Engineer: How can a nanobody grip a surface that mixes lysines and arginines with carboxylates, amides and aromatic rings? That is the problem at this site on thymidylate synthase from Bacilli.

Target sequence: MDIVEEALCFGWVDGLHKSSDETGLAQRLTPRKENSNWTELNKERARRLIKLGLMTDEGQKVLPDLSPKSFKIIKPVKRALKRDPKVWDNFNQFPDLYQRVRVDGVQSRLKFSKPQSYKHRLHKLVKKTRANEMYGGWCDNGRLLHY

Starting nanobody: EVQLLESGGGEVQPGGSLRLSCAASGFISSFVRMSWYRQAPGKQREWVSTIKRNGNTNYAESVKGRFTISRDNAKNTLYLQMSSLRAEDTAVYYCAAKKVSDDYVALRPGDEGYYWGQGTLVTVKP

Predicted structure:
Amino acid sequence: MDIVEEALCFGWVDGLHKSSDETGLAQRLTPRKENSNWTELNKERARRLIKLGLMTDEGQKVLPDLSPKSFKIIKPVKRALKRDPKVWDNFNQFPDLYQRVRVDGVQSRLKFSKPQSYKHRLHKLVKKTRANEMYGGWCDNGRLLHY
Amino acid sequence: EVQLLESGGGEVQPGGSLRLSCAASGFISSFVRMSWYRQAPGKQREWVSTIKRNGNTNYAESVKGRFTISRDNAKNTLYLQMSSLRAEDTAVYYCAAKKVSDDYVALRPGDEGYYWGQGTLVTVKP
């Protein structure tokens, strides 16, 4: 189990800055708060840990909504993906997890008021999808595909 | 209302072969991907193989080189050709298919946008 997975098992996640932490490992082991912003990738990591029986009672208390409906593609992104039928067809043939992780990465830039980064990431997503190519990390070296 | 109906299961000796079929009530070309899953007694359902609309195929490591997924759009049927069968291949085999996603992405077959067959039993005798 890698260190990020262990932190999720104990309700700990990346993002809480240390004051006495001497290593990046301790930062990843800091307990996750109830209202933390959960990425789609971290939600899938949590789903895997629950299925494997590795989620502790403490971790269970801080989980977000993990139901399939907890993530939606917002209208501007969906519109951009649907503009070219080839892009939309290619996108829908990629693994479901890839679709969630990549779109989440685009949409988060609007959530954090980063419109130039949003435009850049959306353009890349559309361009790569048109070429029928996936990109970036999304499956933890395959661990998230077949558990 | 898409319905998937598996057939071709049965008993076979070790080293034998079987061909599973999955007939669809809708046009098979409308699915972005179709898959086979299996569930052995007392175990969780596991993925076996997937074929995408574009023809690309993927296989679980445990069946690679022994199983071949294919489809025939004219017959509206998905196939799984199984050869070199072993005792550990004994399971109920399920056909699954996905149409185009809407506002969210299904996590696995069985979520919204996925259709499942009833299963067909494959038994590899000792």
């Amino acid at each position: 189990m890698d260190i990020v997975e262990e932190a999720l098992c104990f309700g700990w996640v990346d993002g809480l800055h240390k004051s006495s932490d001497e290593t990046g490992l301790a930062q990843r082991l800091t307990p996750r708060k109830e209202n933390s912003n959960w990425t789609e990738l971290n939600k899938e990591r949590a789903r895997r840990l629950i299925k494997l029986g590795l989620m502790t009672d403490e971790g269970q208390k801080v989980l977000p909504d993990l139901s399939p409906k907890s993530f939606k593609i917002i209208k501007p992104v969906k519109r951009a993906l649907k503009r070219d039928p080839k892009v939309w067809d290619n996108f829908n043939q990629f693994p479901d997890l890839y679709q969630r992780v990549r779109v989440d990465g685009v949409q988060s830039r609007l959530k954090f008021s980063k419109p130039q980064s949003y435009k850049h990431r959306l353009h890349k997503l559309v361009k790569k999808t048109r070429a029928n190519e996936m990109y970036g990390g999304w499956c933890d070296n395959g661990r998230l595909l077949h558990y | 209302e898409v319905q998937l109906l598996e057939s071709g299961g049965g008993e076979v000796q070790p080293g034998g072969s079987l061909r599973l079929s999955c007939a669809a009530s809708g046009f098979i070309s409308s699915f972005v991907r179709m898959s086979w899953y299996r569930q052995a007694p007392g175990k969780q359902r596991e993925w076996v193989s997937t074929i995408k609309r574009n023809g690309n195929t993927n296989y679980a490591e445990s069946v690679k080189g022994r199983f071949t997924i294919s489809r025939d759009n004219a017959k509206n049927t998905l196939y799984l050709q199984m050869s070199s069968l072993r005792a550990e291949d004994t399971a109920v085999y399920y056909c699954a298919a996905k149409k185009v996603s809407d506002d969210y992405v299904a996590l696995r077959p069985g979520d919204e946008g996925y259709y499942w067959g009833q299963g067909t039993l494959v038994t590899v005798k000792p």

Analyst: Every structure and outcome here is a prediction, and none rests on measured binding. Residues are numbered sequentially along each chain, not by an antibody scheme.

Engineer: What do R53I and N54T do in the binder's CDR2?

Analyst: Predicted binding is sharply reduced. R53 forms a salt bridge with target D89, and both original residues hydrogen-bond through their backbones to target Q93. Isoleucine cannot keep that bridge, and the variant has no reliable pose.

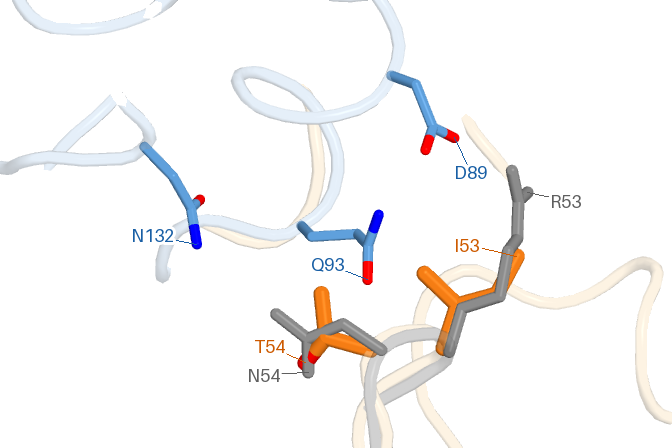
R53I and N54T overlaid on the earlier pose, with old side chains gray, new ones orange and target D89 and Q93 blue. Dashes in these pictures mark polar contacts in a single prediction; the text goes by what most predictions agree on, which may be fewer bonds.

Engineer: And V32D in CDR1, with N54Q?

Analyst: This is a far poorer predicted binder than the start, and its placement is uncertain. V32 rests against target N92, where a charge may be costly, while the longer glutamine may fit badly beside target Q93.

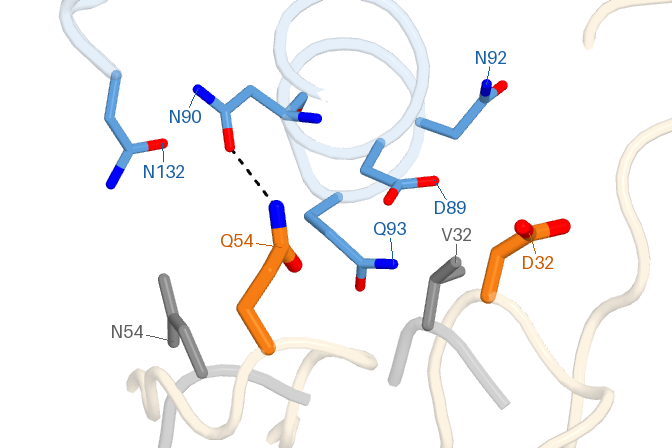
V32D and N54Q near target D89, N92 and Q93.

Engineer: How about S101W and Y114R in CDR3?

Analyst: The pair is predicted to be very damaging. S101 has no stable partner, whereas Y114 hydrogen-bonds to target D96. Without a dependable new pose, either the added bulk or the lost tyrosine could be responsible.

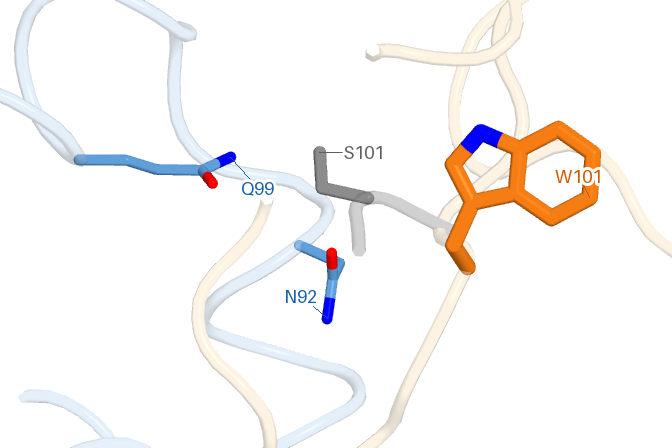
S101W overlaid on the earlier pose, near target N92 and Q99.

Engineer: What happens with K99E and V100A?

Analyst: By the model, the variant is much less likely to bind, and no clear pose emerges. V100 lies against target W88 and N92, which alanine would cover less well. K99 makes no lasting contact, though reversing its charge may also matter.

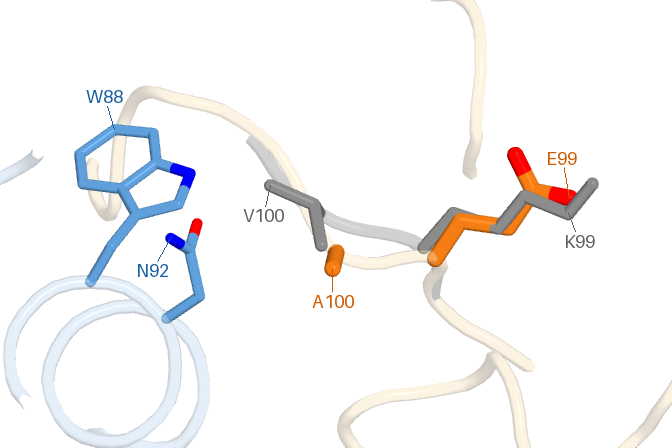
K99E and V100A overlaid on the earlier pose, near target W88 and N92.

Engineer: And R33W with K98H?

Analyst: Predicted binding is greatly reduced, so the start remains the best design so far. Both original residues form salt bridges with target D96, and R33 also hydrogen-bonds to the backbone of target F94. The new contacts are uncertain, but D96 probably needs positive partners.

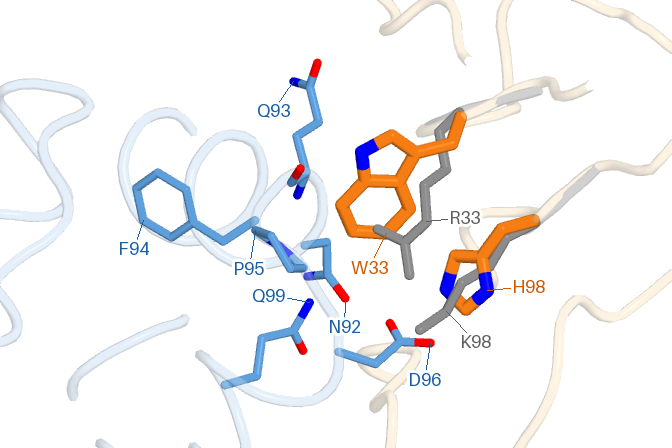
R33W and K98H overlaid on the earlier pose, near target F94 and D96.

Engineer: What comes of the trial with K52A and S101N?

Analyst: Predicted binding is improved, and both mutations carry forward. K52 lies against target Q93 and hydrogen-bonds to its backbone, whereas alanine only grazes it. N101 finds no steady partner, and binder Y114 loses its bond to target D96. These contacts do not explain the gain.

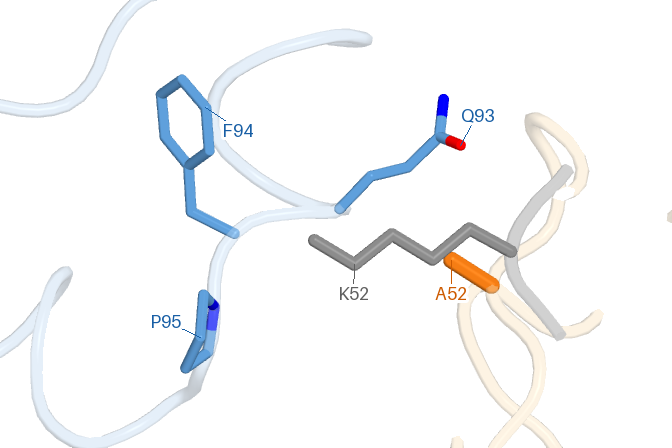
K52A beside target Q93, F94 and P95.

Engineer: On that background, what do N54H and R108W do?

Analyst: They give a poorer predicted binder, with no settled pose. N54 now nestles against target Q93 with added hydrogen bonding, which histidine may not reproduce. Replacing R108 removes a positive charge near target R47, but any relief is apparently outweighed.

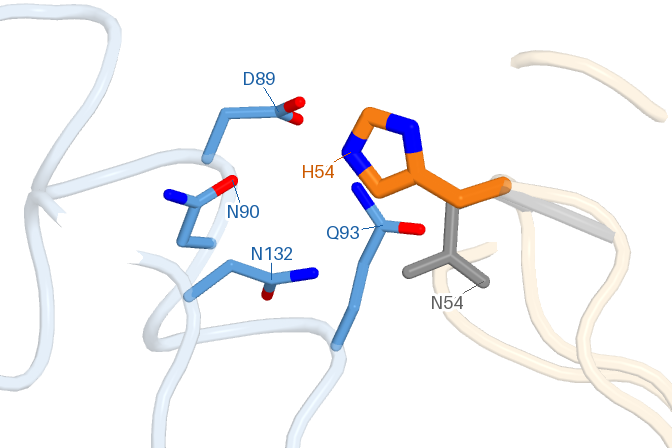
N54H overlaid on the earlier pose, near target Q93 and N132.

Engineer: And N54T alone?

Analyst: It is predicted to be damaging. The variant cannot be placed reliably, but this trial isolates position 54. Branched threonine probably cannot match the way asparagine's amide meets target Q93.

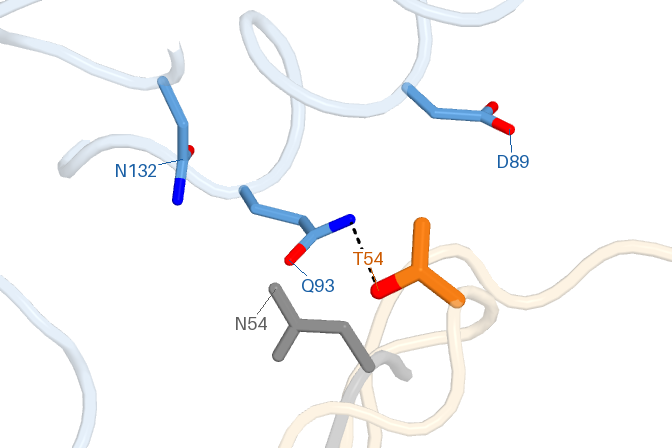
N54T near target D89, Q93 and N132.

Engineer: What about V100K with Y104G?

Analyst: The variant is far inferior by the score, and its pose is unresolved. Lysine brings a long, charged chain to where valine meets target W88 and N92. Glycine removes the ring resting on target P68 and K69. Either could cost packing.

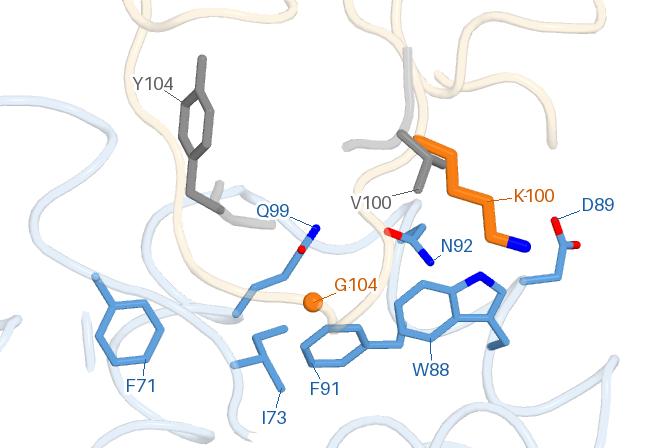
V100K and Y104G overlaid on the earlier pose, near target F71, W88 and N92.

Engineer: How do V100T and L107E fare?

Analyst: Predicted binding is strongly reduced, with no trustworthy pose. Threonine keeps valine's shape but adds a hydroxyl near target W88. L107 sits against target R47, P68 and R100, and although glutamate might suit the arginines, nonpolar contact may matter more. The two effects cannot be separated.

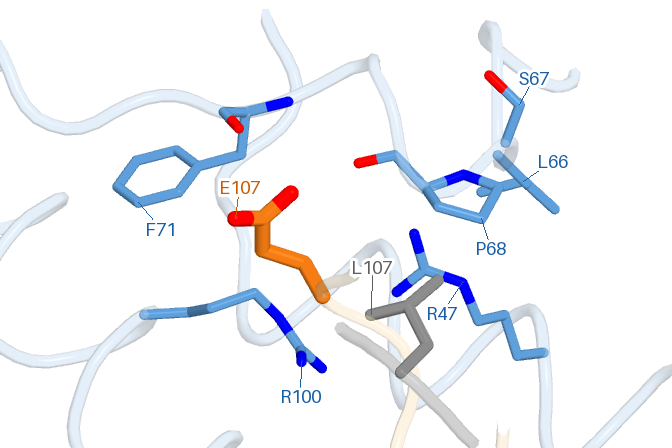
L107E near target R47, P68 and R100.

Engineer: And V32L with R53S?

Analyst: That design is far less likely to bind, by the model, and its placement is unclear. Serine cannot supply R53's salt bridge to target D89, and leucine may crowd target N92. Both trials replacing R53 fare badly, though neither changes it alone.

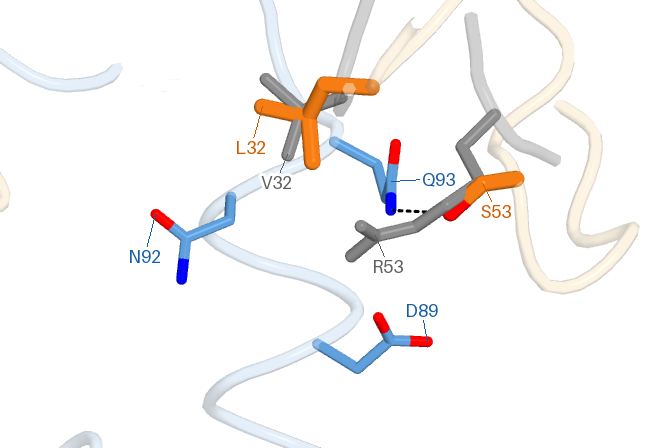
V32L and R53S near target D89, N92 and Q93.

Engineer: What does A106G do?

Analyst: It is predicted to be advantageous and joins the best design so far. Alanine only brushes target D96 and R100, while glycine's backbone hydrogen-bonds to target Q99 and R100. Losing the methyl probably lets the loop settle closer. Binder V105 trades contact with target R100 for target F91 and V103, and binder R108 comes against target R47.

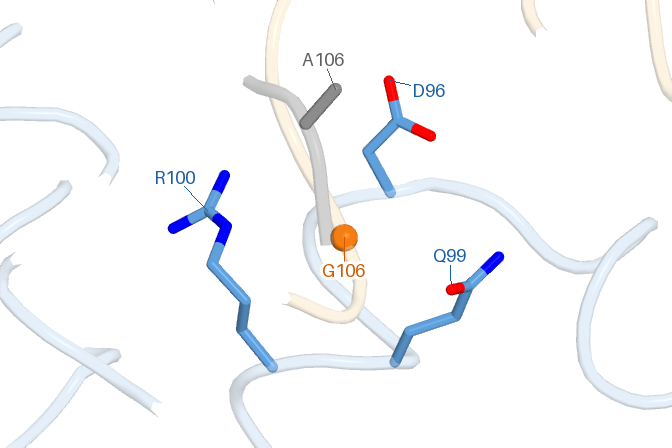
A106G with the old binder overlaid on the new pose, near target D96, Q99 and R100.

Engineer: And next door, V105Y?

Analyst: It makes a much poorer predicted binder. Valine fits among target I73, F91, Q99 and V103, a largely hydrophobic pocket. Tyrosine yields no convincing pose and is probably too large.

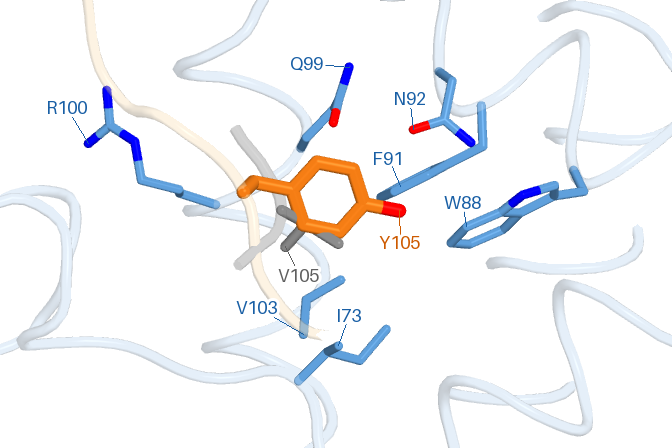
V105Y overlaid on the earlier pose, among target I73, F91, Q99 and V103.

Engineer: What about Y104G by itself?

Analyst: Predicted binding is reduced. Tyrosine lies along target K69 and K72, while glycine holds no contact. Binder D103 also loses its backbone hydrogen bond to target I73, and binder V105 leaves target V103, suggesting that the tyrosine steadies the surrounding loop.

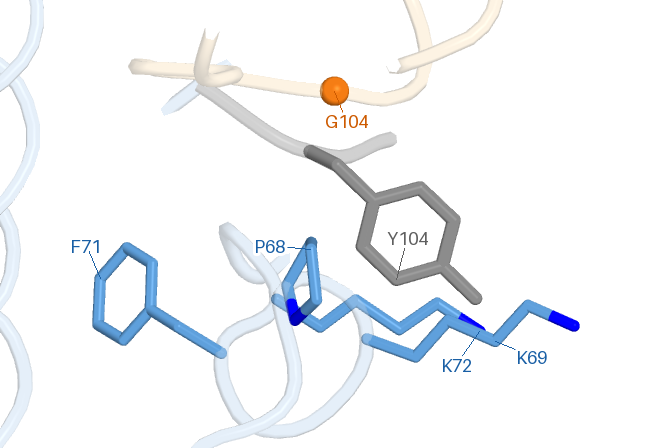
Y104G near target K69, F71 and K72.

Engineer: And Y104F together with K98A?

Analyst: The result is inferior by the score. Phenylalanine stays on target K72 but shifts from target K69 to S70 and F71. Alanine gives up the salt bridge to target D96. Binder E112 loses its bridge to target K69, and binder Y114 loses a bond to D96 that it had regained. Lost polar pairing is a plausible cause.

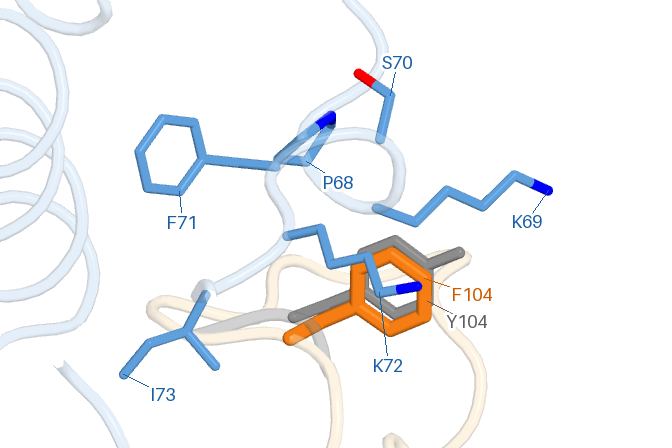
Y104F near target K69, S70, F71 and K72.

Engineer: How about R108G with P109D?

Analyst: Predicted binding is greatly improved, and both mutations are kept. R108 forms a salt bridge with target E44 and a hydrogen bond with target Y147, but presses against the target's positive R47 and R100. Glycine just skims target D96 and R100. D109, like the proline, hardly meets D96, and it also brushes target H146. Relief from repulsion probably outweighs the lost bonds, though neither mutation is isolated.

Elsewhere, binder R33, Q44 and D103 gain contacts with target Q93, K51 and K72, respectively. Binder D102 loses a backbone bond to target K78, and binder V105 leaves target Q99.

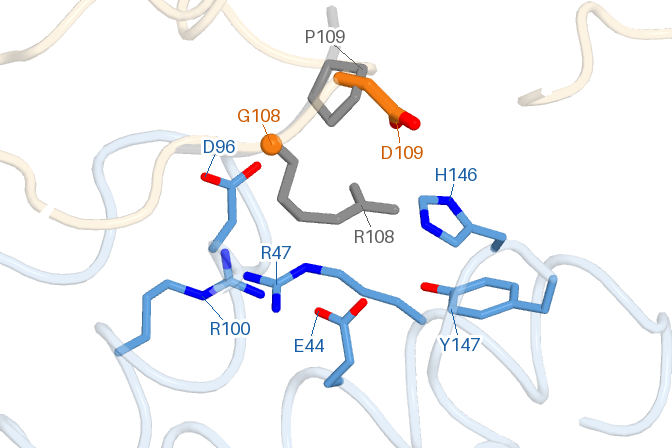
R108G and P109D near target E44, R47, R100 and H146.

Engineer: What follows from Y104F with G108R?

Analyst: The combination is predicted to be highly damaging. Phenylalanine keeps tyrosine's contacts with target K69 and K72. Arginine recovers its bonds to target E44 and Y147 but again crowds target R47 and R100, and the contacts just gained by binder R33, Q44 and D103 disappear. Repulsion is the likelier cause, although the missing hydroxyl may contribute.

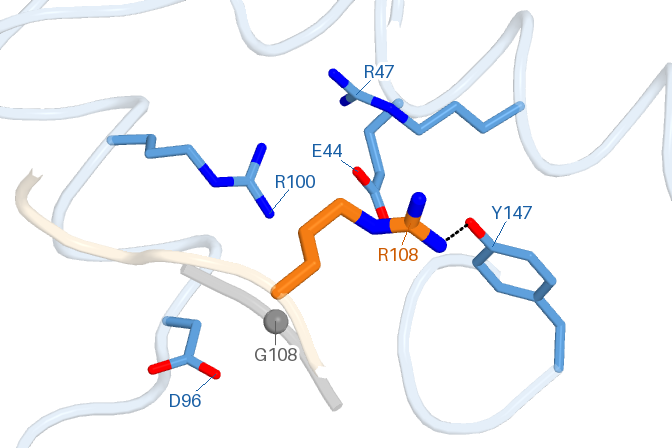
G108R near target E44, R47, R100 and Y147.

Engineer: Which design ranks highest overall?

Analyst: The one carrying K52A, S101N, A106G, R108G and P109D. It is a far better predicted binder than the start, with a confidently modelled interface.

Its sequence: EVQLLESGGGEVQPGGSLRLSCAASGFISSFVRMSWYRQAPGKQREWVSTIARNGNTNYAESVKGRFTISRDNAKNTLYLQMSSLRAEDTAVYYCAAKKVNDDYVGLGDGDEGYYWGQGTLVTVKP

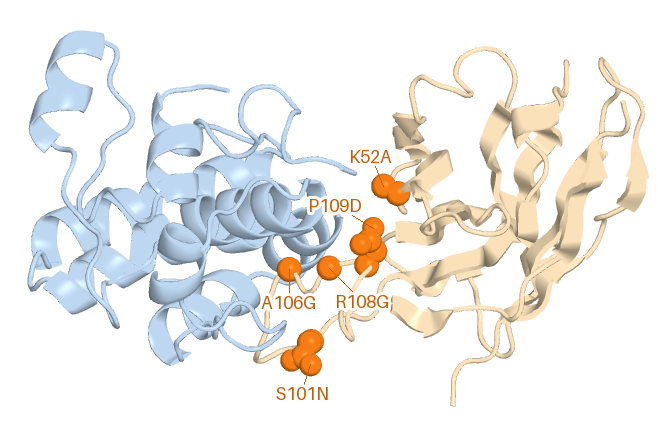
The whole final complex, with the target pale blue, the binder pale orange and side chains that differ from the start as orange spheres.

Engineer: What does this target want from a binder?

Analyst: The predictions favor charges matched to their local surroundings. Binder R33 and K98 pair with target D96, and binder R53 with target D89, while the binder's acidic D102, D103 and E112 meet target K82, K78 and K69. They also favor asparagine at binder position 54 against target Q93, compact nonpolar side chains at 32, 100 and 105, tyrosine at 104 and 114, leucine at 107, and glycine at 106 and 108. Single mutations support the choices at 54, 104, 105 and 106, while the rest are inferred from paired mutations or contacts.

The predictions argue against bulk at binder position 105, removing the ring at 104, depriving target D89 or D96 of positive partners, and placing an arginine beside target R47 and R100, even one that makes a salt bridge of its own.